A nanobody against PstB 2 from Listeria innocua

The surface this nanobody covers on PstB 2, a phosphate import ATP-binding protein from Listeria innocua, is a patchwork of helices and loops, with an acidic stretch, several aromatic rings and a scattering of lysines and arginines. Every structure and outcome here is computed, and none has been tested by experiment.

Target sequence: MLTKKPEINTILQTTPDPHSLPAAMATEDLHVYYGDNHAIKGVDLTFPENKVTALIGPSGCGKSTYLRALNRMNDEIDGCRMEGQILYDGININRKEVDLYNVRKEIGMVFQKPNPFTKSIYENVAFGLKRHGMKNKKEIMERVEKSLRRAALWDEVKDDLGKSALSLSGGQQQRLCIARAVAMQPKVLLLDEPASALDPISTSKIEDLINELKNKYTIIIVTHNMQQAARVSDYTSFFYLGEVVEFSGTSELFTNPQEKQTEDYISGNFG

Starting binder sequence: EVQLVESGGGLVQAGGSLRLSCVASGISLKHNILAWYRQPPGNERDWVATIDGDYTDYADSVKGRFTVSRDNAKNTLYLQMNSLEPEDTATYYCWDQFTNIWGQGTLVTVSS

Backbone model:
Amino acid sequence: MLTKKPEINTILQTTPDPHSLPAAMATEDLHVYYGDNHAIKGVDLTFPENKVTALIGPSGCGKSTYLRALNRMNDEIDGCRMEGQILYDGININRKEVDLYNVRKEIGMVFQKPNPFTKSIYENVAFGLKRHGMKNKKEIMERVEKSLRRAALWDEVKDDLGKSALSLSGGQQQRLCIARAVAMQPKVLLLDEPASALDPISTSKIEDLINELKNKYTIIIVTHNMQQAARVSDYTSFFYLGEVVEFSGTSELFTNPQEKQTEDYISGNFG
Amino acid sequence: EVQLVESGGGLVQAGGSLRLSCVASGISLKHNILAWYRQPPGNERDWVATIDGDYTDYADSVKGRFTVSRDNAKNTLYLQMNSLEPEDTATYYCWDQFTNIWGQGTLVTVSS
Repeated sequence: MLTKKPEINTILQTTPDPHSLPAAMATEDLHVYYGDNHAIKGVDLTFPENKVTALIGPSGCGKSTYLRALNRMNDEIDGCRMEGQILYDGININRKEVDLYNVRKEIGMVFQKPNPFTKSIYENVAFGLKRHGMKNKKEIMERVEKSLRRAALWDEVKDDLGKSALSLSGGQQQRLCIARAVAMQPKVLLLDEPASALDPISTSKIEDLINELKNKYTIIIVTHNMQQAARVSDYTSFFYLGEVVEFSGTSELFTNPQEKQTEDYISGNFG
Repeated sequence: EVQLVESGGGLVQAGGSLRLSCVASGISLKHNILAWYRQPPGNERDWVATIDGDYTDYADSVKGRFTVSRDNAKNTLYLQMNSLEPEDTATYYCWDQFTNIWGQGTLVTVSS
């Protein structure tokens, strides 16, 4: 006869408060403007190390703008300016003297639309390594293979590394972009709707890949697919009109939201 | 809204030089990975050169003859082409990796 362990079951029902964990990144009072448009309105968030955090919300709510602020990709957009702090390992990287090439090496990004170079599969993965000074061809090849394996693409392309990346399917191109990002051995991966244009089989591969990658990386993913957020993330933040409405453990956010706007969005009563 | 516009193409004799320009609007080129490609008549588009900050890389066929650079103040990417050969005849395109946008191209013809 076994005595039950209700405390164990209670612990398994809740995810730790994200503020109680070491943070890989955080923002404090982050504002993003596109000319006169105030797209991100004073956002405070923390991203625990080696966890997956999902950013959800309706179209135009600011989640992709916020994601792109985290490695300062927004600096490339004319008229875009950012105020507040973007903390990476406790260091504010929203400063003019920061070396953006090193920031983007440490904080990798994968875009919604695959953007491989019009070059071979090999050259796509090797680009960043060469850019940052790696010259030994054997060492480069070892990293290319390791990166393609980590992106679950090696076995599909190992005999065709010299072929154009554009010959790959959309799902393969997206995994190639992931391989390119992980080849730099970043600490943080930013994924901007990585499966939105993919078929169900490719989507499943990307989700399985995210679950494997979180063991080595801190992952922040933007998705409009609430089921995807529920399947892959540990924490979820709900954005609305440039603000964070709610941020909590993913299970808690979807099963017991604390804000009416969150409840309405999840139940489909939003708008 | 984001546009890349190439210019500077034309007819040049073998051994001559040309400088191509690619002017960007809607984005800053400062931190982007940018490239030049070329499409010879009747052939597929080939990579020519890439620039990313201080890093440059070139196709073997143009190394030592072509130089890619940019002028951040003018938001312009350049390709300096020296010692031109008839095999360099092509339409030259600039490309921005961040936006995945191509320019319309500028034709370079190298005569014997």

At the start, the binder's CDR1 loop runs along target E76 and D78, CDR2 meets target Y101, F127 and R131, and CDR3 reaches target M73, F111 and F117. Each step makes replacements in the parent, the best binder up to that point, and is judged against it.

Step 1. The replacements are I33F in CDR1 and G53E in CDR2. I33 rests against target F117 and F127, and the backbone of G53 hydrogen-bonds to target Y101. There is reason to expect that the pair makes binding much weaker. The variant cannot be placed reliably on the target. Crowding by either larger side chain is plausible, but their effects cannot be separated.

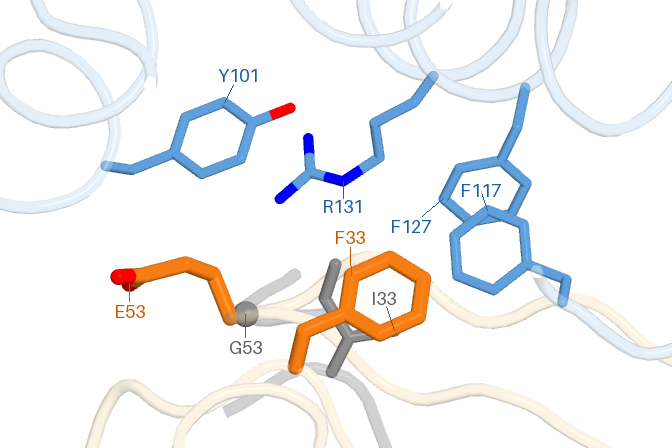
I33F and G53E beside target Y101, F117, F127 and R131, with old side chains gray, new ones orange and target residues blue. The close-ups each come from a single predicted structure, whose polar contacts are dashed; some don't hold up in repeat predictions, and the text doesn't count them.

Step 2. G53L and D54E in CDR2 come with F98W in CDR3. G53 bonds to target Y101, D54 grazes target R131, and F98 nestles among target M73, E76, I77 and F111. One would expect this variant to bind more weakly than the parent. Its position on the target is uncertain, so no contacts explain the loss.

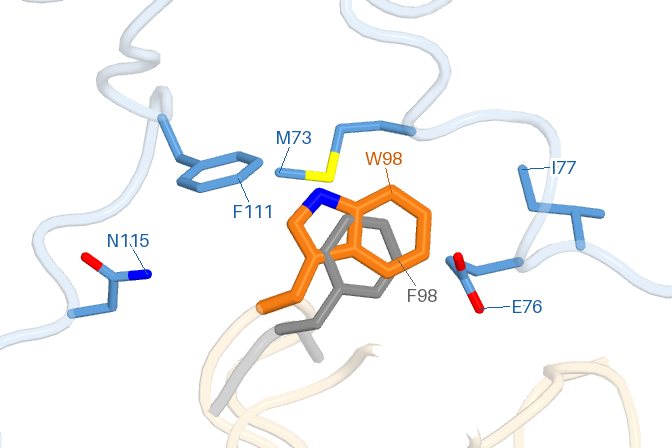
F98W with target M73, E76, I77, F111 and N115.

Step 3. Q97F replaces a CDR3 glutamine that lies against target F117. The predicted verdict on binding is a large improvement, and this becomes the parent. F97 touches target F111, N115, F117 and R180, and its backbone gains a hydrogen bond to N115. Binder H31 adds a backbone bond to target R104, while binder Y55 and F98 lose target F127 and F111, respectively. The gain probably reflects better seating of CDR3, perhaps through the backbone as much as the ring.

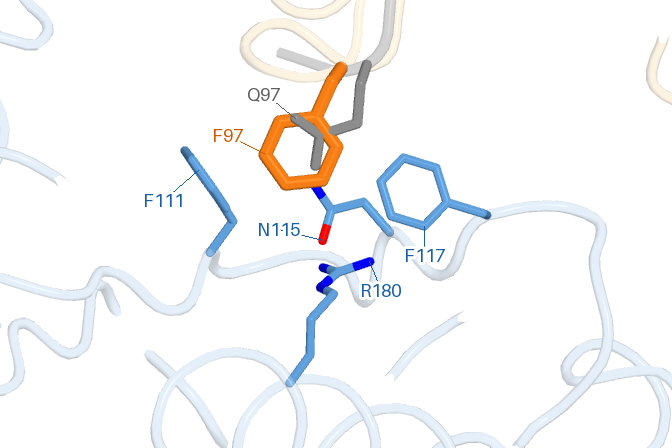
Q97F with target F111, N115, F117 and R180.

Step 4. S28V and N32L both lie in CDR1. S28 touches target E76 and shares a main-chain hydrogen bond with it, while N32 only brushes it. Predicted affinity goes up, and both replacements are carried forward. V28 keeps the bond and leans on target D78, L32 lies against target E76, and binder F98 picks up target I77 and F111. Added nonpolar contact may outweigh the loss of backbone bonds from binder G26 and H31 to the side chains of target D78 and R104.

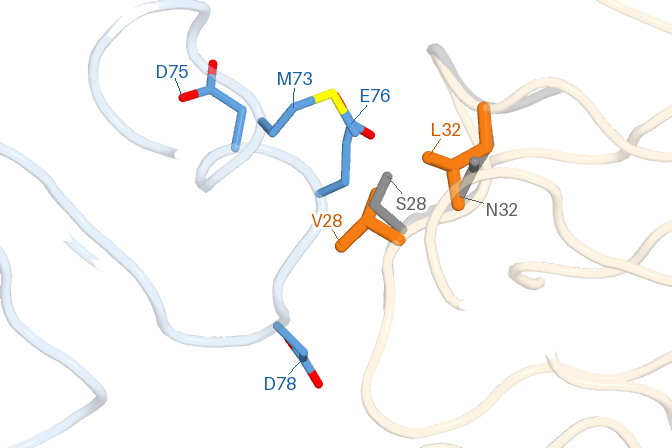
S28V and N32L with target M73, D75, E76 and D78.

Step 5. G53K and Y55E put two charges into CDR2, where G53 bonds to target Y101 and Y55 lies along target K130 and R131. We can expect the pair to weaken binding greatly. No dependable model of the complex emerges, so either the added bulk at 53 or the missing ring at 55 could be responsible.

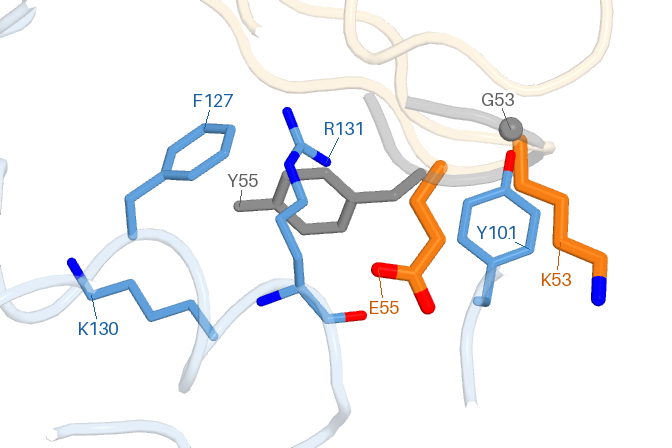
Y55E and G53K with target Y101, F127, K130 and R131.

Step 6. G26E, Y55F and F97W alter all three CDRs. G26 has a main-chain bond with target D78, Y55 contacts target K130 and R131, and F97 sits among target F111, N115, F117 and R180. One would expect much looser binding than the parent's. E26 hardly reaches D78, F55 adds target F127, and W97 trades R180 for target M73 while keeping its backbone bond to N115. The lost bond at 26 or the size of tryptophan may be the cost, though neither is isolated.

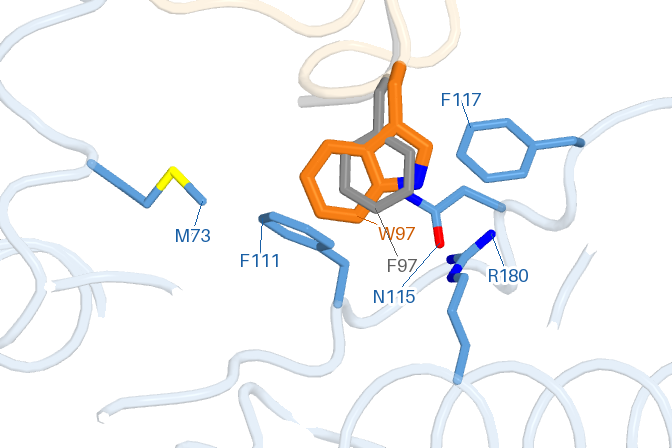
F97W with target M73, F111, N115, F117 and R180.

Step 7. T50L and Y55E change CDR2, where T50 touches target F127 and Y55 touches target K130 and R131. The computed verdict is much worse binding. L50 adds target F117, and E55 forms a salt bridge with R131 but leaves K130. Binder H31 and G53 both lose hold of target Y101, suggesting a shift that the new contacts do not repay.

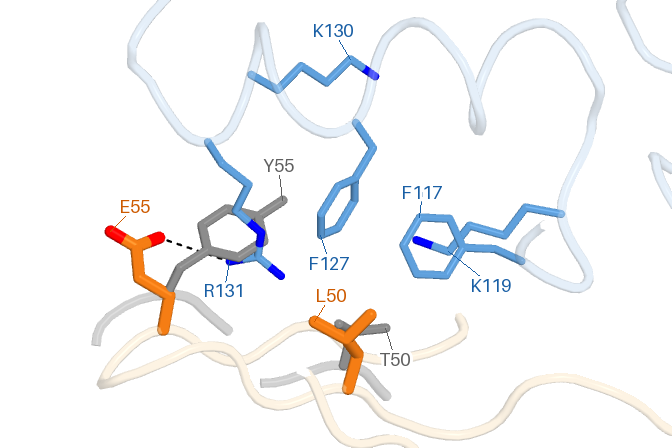
Y55E and T50L with target F117, K119, F127, K130 and R131.

Step 8. I27A and L32R are in CDR1, where I27 skims target E76 and D78 and L32 rests on E76. Predicted affinity falls sharply. A27 remains peripheral, and R32 keeps the E76 contact and adds a hydrogen bond to its backbone. Binder F98, however, loses target I77 and F111, so the long arginine may be unsettling the neighbouring CDR3.

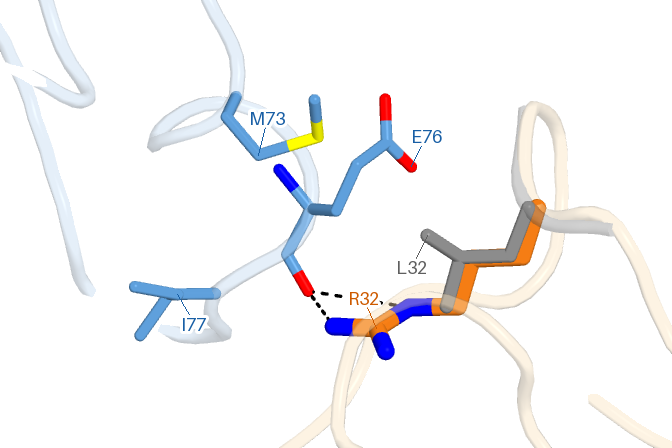
L32R with target M73, E76 and I77.

Step 9. Y55H is combined with F98W and N100L in CDR3. Y55 contacts target K130 and R131, and F98 contacts target R68, M73, E76, I77 and F111. N100 hydrogen-bonds to the backbone of target P114 and touches target N115. There is reason to expect far weaker binding. The variant has no trustworthy placement, although leucine cannot make asparagine's side-chain bond and tryptophan may be too large at 98.

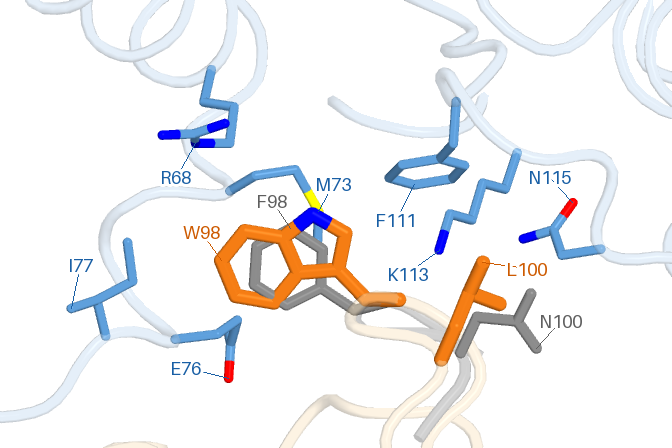
F98W and N100L with target R68, M73, E76, I77, F111, K113 and N115.

Step 10. G53N gives a side chain to the glycine whose backbone bonds to target Y101. One would expect this variant to bind less tightly than the parent. N53 touches Y101 but the hydrogen bond is gone, and binder F98 loses target I77. Glycine probably allows a close approach or backbone shape that other residues cannot match.

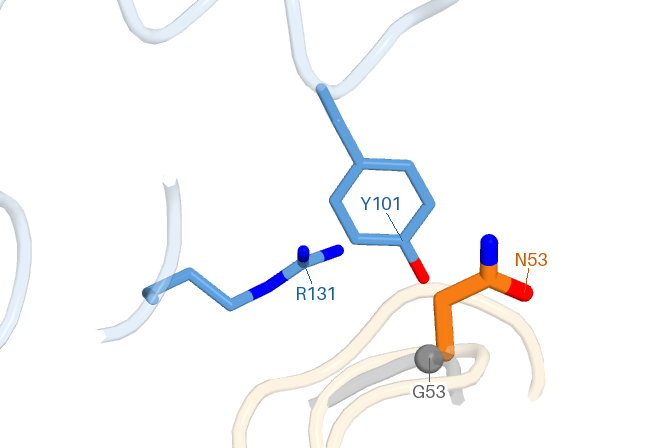
G53N with target Y101 and R131.

Step 11. V28T accompanies F97E. V28 bonds to the main chain of target E76 and touches target D78, while F97 contacts target F111, N115, F117 and R180. The predicted verdict is roughly steady binding, and the parent stays. T28 keeps the main-chain bond and hydrogen-bonds to D78. E97 gives up the ring's contacts but keeps the backbone bond to N115 and forms a salt bridge with R180. Binder G26 and H31 regain their bonds to target D78 and R104. Polar gains may balance the lost packing.

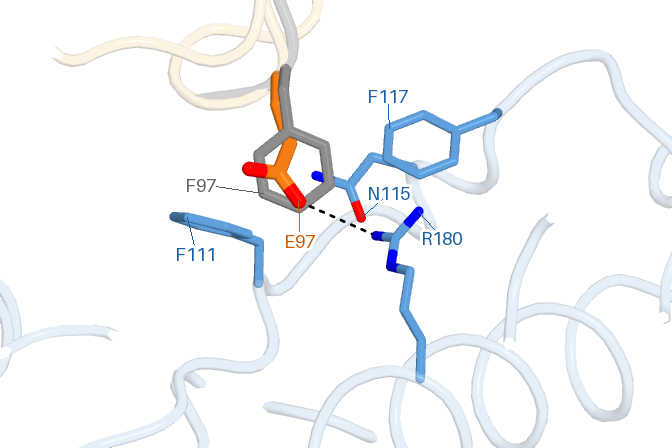
F97E with target F111, N115, F117 and R180.

Step 12. G26Q, I33V and F97L arrive together. G26 bonds to the main chain of target D78, I33 meets target F117 and F127, and F97 contacts target F111, N115, F117 and R180. Predicted affinity rises, and all three pass into the new parent. Q26 and V33 preserve the earlier contacts, while L97 retains only N115, backbone bond included. A ring at 97 thus seems dispensable, but the contacts do not explain the gain, and no single replacement can be credited.

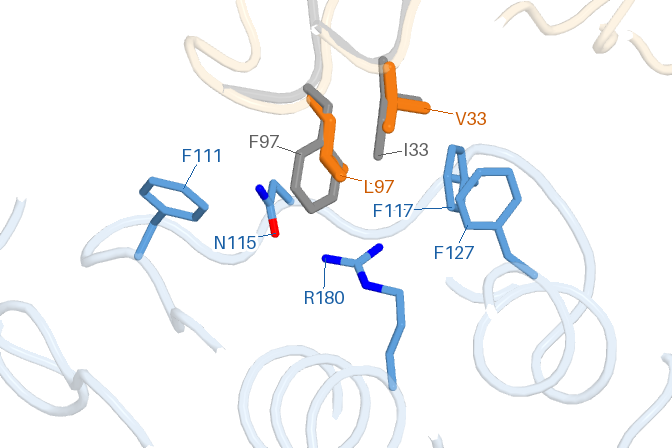
F97L and I33V with target F111, N115, F117, F127 and R180.

Step 13. V33L lengthens the side chain facing target F117 and F127. We can expect this to make binding much weaker. L33 touches the same two rings, and binder H31 even gains a hydrogen bond to target E76, so the contacts do not account for it. The site may prefer a side chain branched at the beta carbon, as valine and isoleucine are.

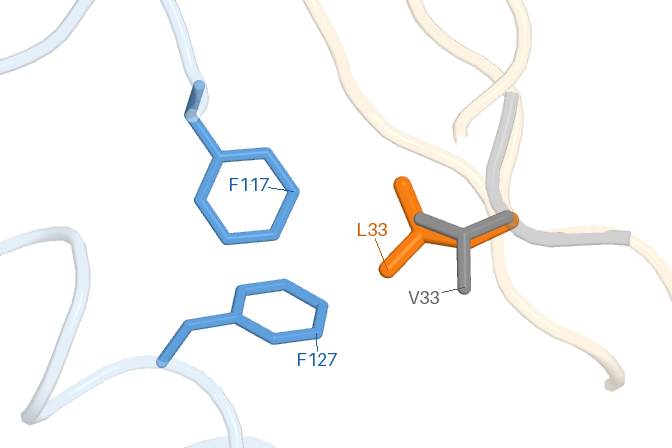
V33L with target F117 and F127.

Step 14. H31D replaces the CDR1 histidine lying against target L100 and Y101. One would expect the variant to bind far more weakly than the parent. Its arrangement on the target is uncertain. Aspartate probably covers these nonpolar surfaces poorly, and its charge may be unwelcome near target E76.

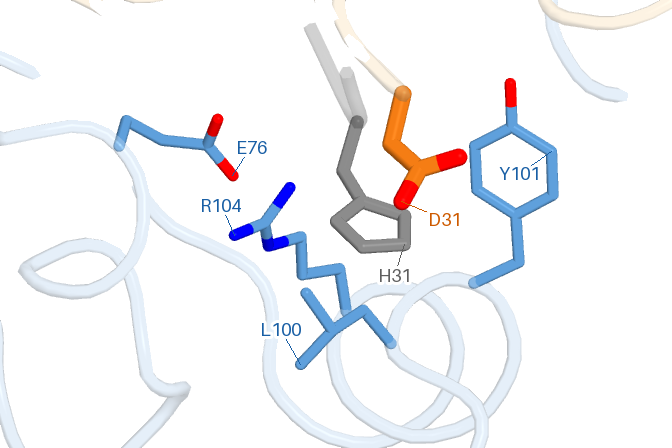
H31D with target E76, L100, Y101 and R104.

Step 15. N100D changes the CDR3 amide that bonds to the backbone of target P114 and touches target N115. The modelled verdict is greatly worsened binding. D100 still touches N115 and forms a salt bridge with target K113, but the P114 bond disappears. A carboxylate cannot donate a hydrogen bond to a backbone carbonyl, and the salt bridge is apparently a poor substitute.

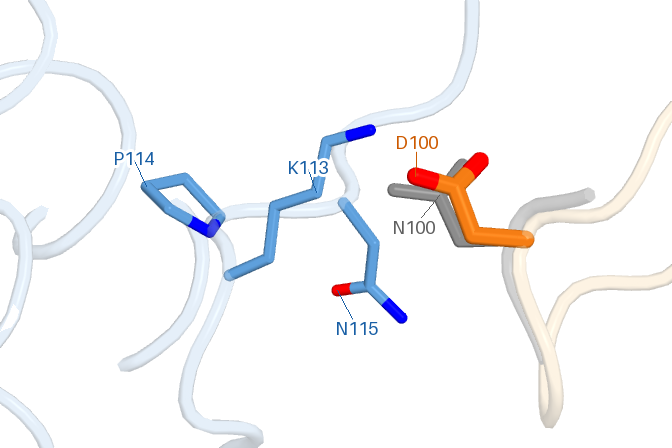
N100D with target K113, P114 and N115.

Step 16. I27Y and L32V alter CDR1, where I27 lightly brushes target E76 and D78 and L32 lies against E76. Predicted affinity drops steeply. Y27 settles against target E76 and I77, and V32 still touches E76. Binder V28 loses its contact with target D78, however, and binder F98 loses target R68 and E76. Either replacement may disturb these neighbours.

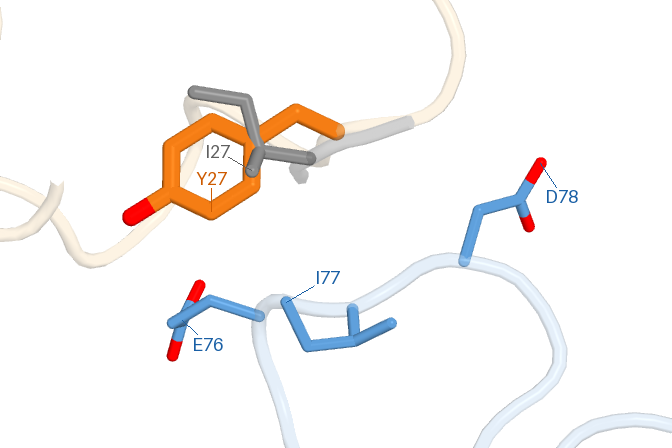
I27Y with target E76, I77 and D78.

Step 17. V33Y joins D52I and G53I. V33 touches target F117 and F127, and G53 bonds to target Y101. D52 contacts target Y101 and R131, holding the arginine by a salt bridge and a backbone hydrogen bond. There is reason to expect much weaker binding. The complex cannot be modelled with confidence, and both the lost charge and the added bulk are plausible causes.

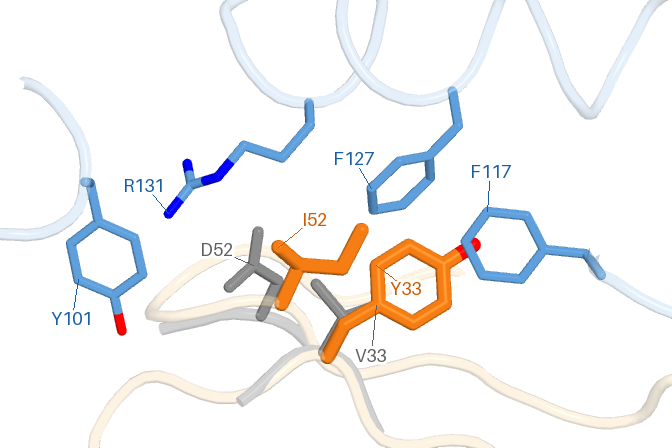
D52I and V33Y, laid onto the parent's pose, with target Y101, F117, F127 and R131.

The best design overall comes from step 12 and differs from the start by G26Q, S28V, N32L, I33V and Q97L. It is predicted to bind far better than the starting nanobody, and its interface is modelled with confidence.

Final binder sequence: EVQLVESGGGLVQAGGSLRLSCVASQIVLKHLVLAWYRQPPGNERDWVATIDGDYTDYADSVKGRFTVSRDNAKNTLYLQMNSLEPEDTATYYCWDLFTNIWGQGTLVTVSS

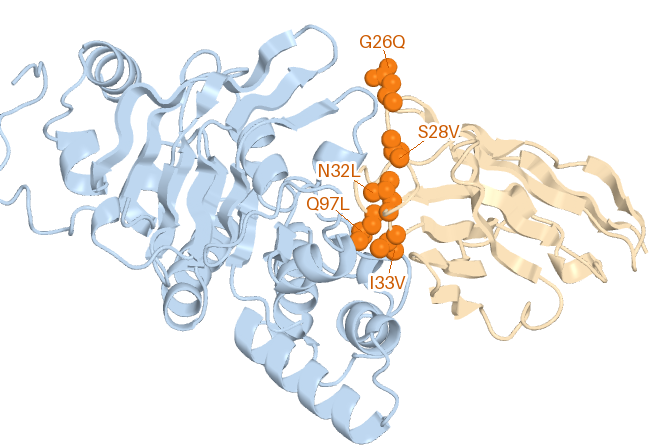
The whole final complex, with the target pale blue, the binder pale orange and side chains that differ from the start as orange spheres.

In CDR1, the predictions favor main-chain bonds from binder positions 26 and 28 to target D78 and E76, supported by the nonpolar V28 and L32. They favor histidine at 31 against target L100 and Y101, and valine or isoleucine at 33 against target F117 and F127.

In CDR2, they favor glycine at 53 with its backbone bond to target Y101. Binder D52 pairs with target R131, Y55 covers target K130 and R131, and T50 meets target F127, although these three are only ever replaced alongside other residues. Framework Y37 and W47 contact target T118 and K119 and are never varied.

In CDR3, the predictions favor a backbone bond from position 97 to target N115, with leucine, phenylalanine and glutamate each accommodated in its own context. Binder F98 sits against target R68, M73, E76, I77 and F111, and position 100 does better with an amide that can bond to the backbone of target P114.

The clearest things to avoid are aspartate at 31 or 100, leucine at 33 and a side chain at 53. Aromatics at 33 and tryptophan at 97 or 98 are also suspect, on the evidence of combined replacements only. On this surface, a new salt bridge does not rescue predicted affinity when an existing hydrogen bond to target Y101 or P114 is lost.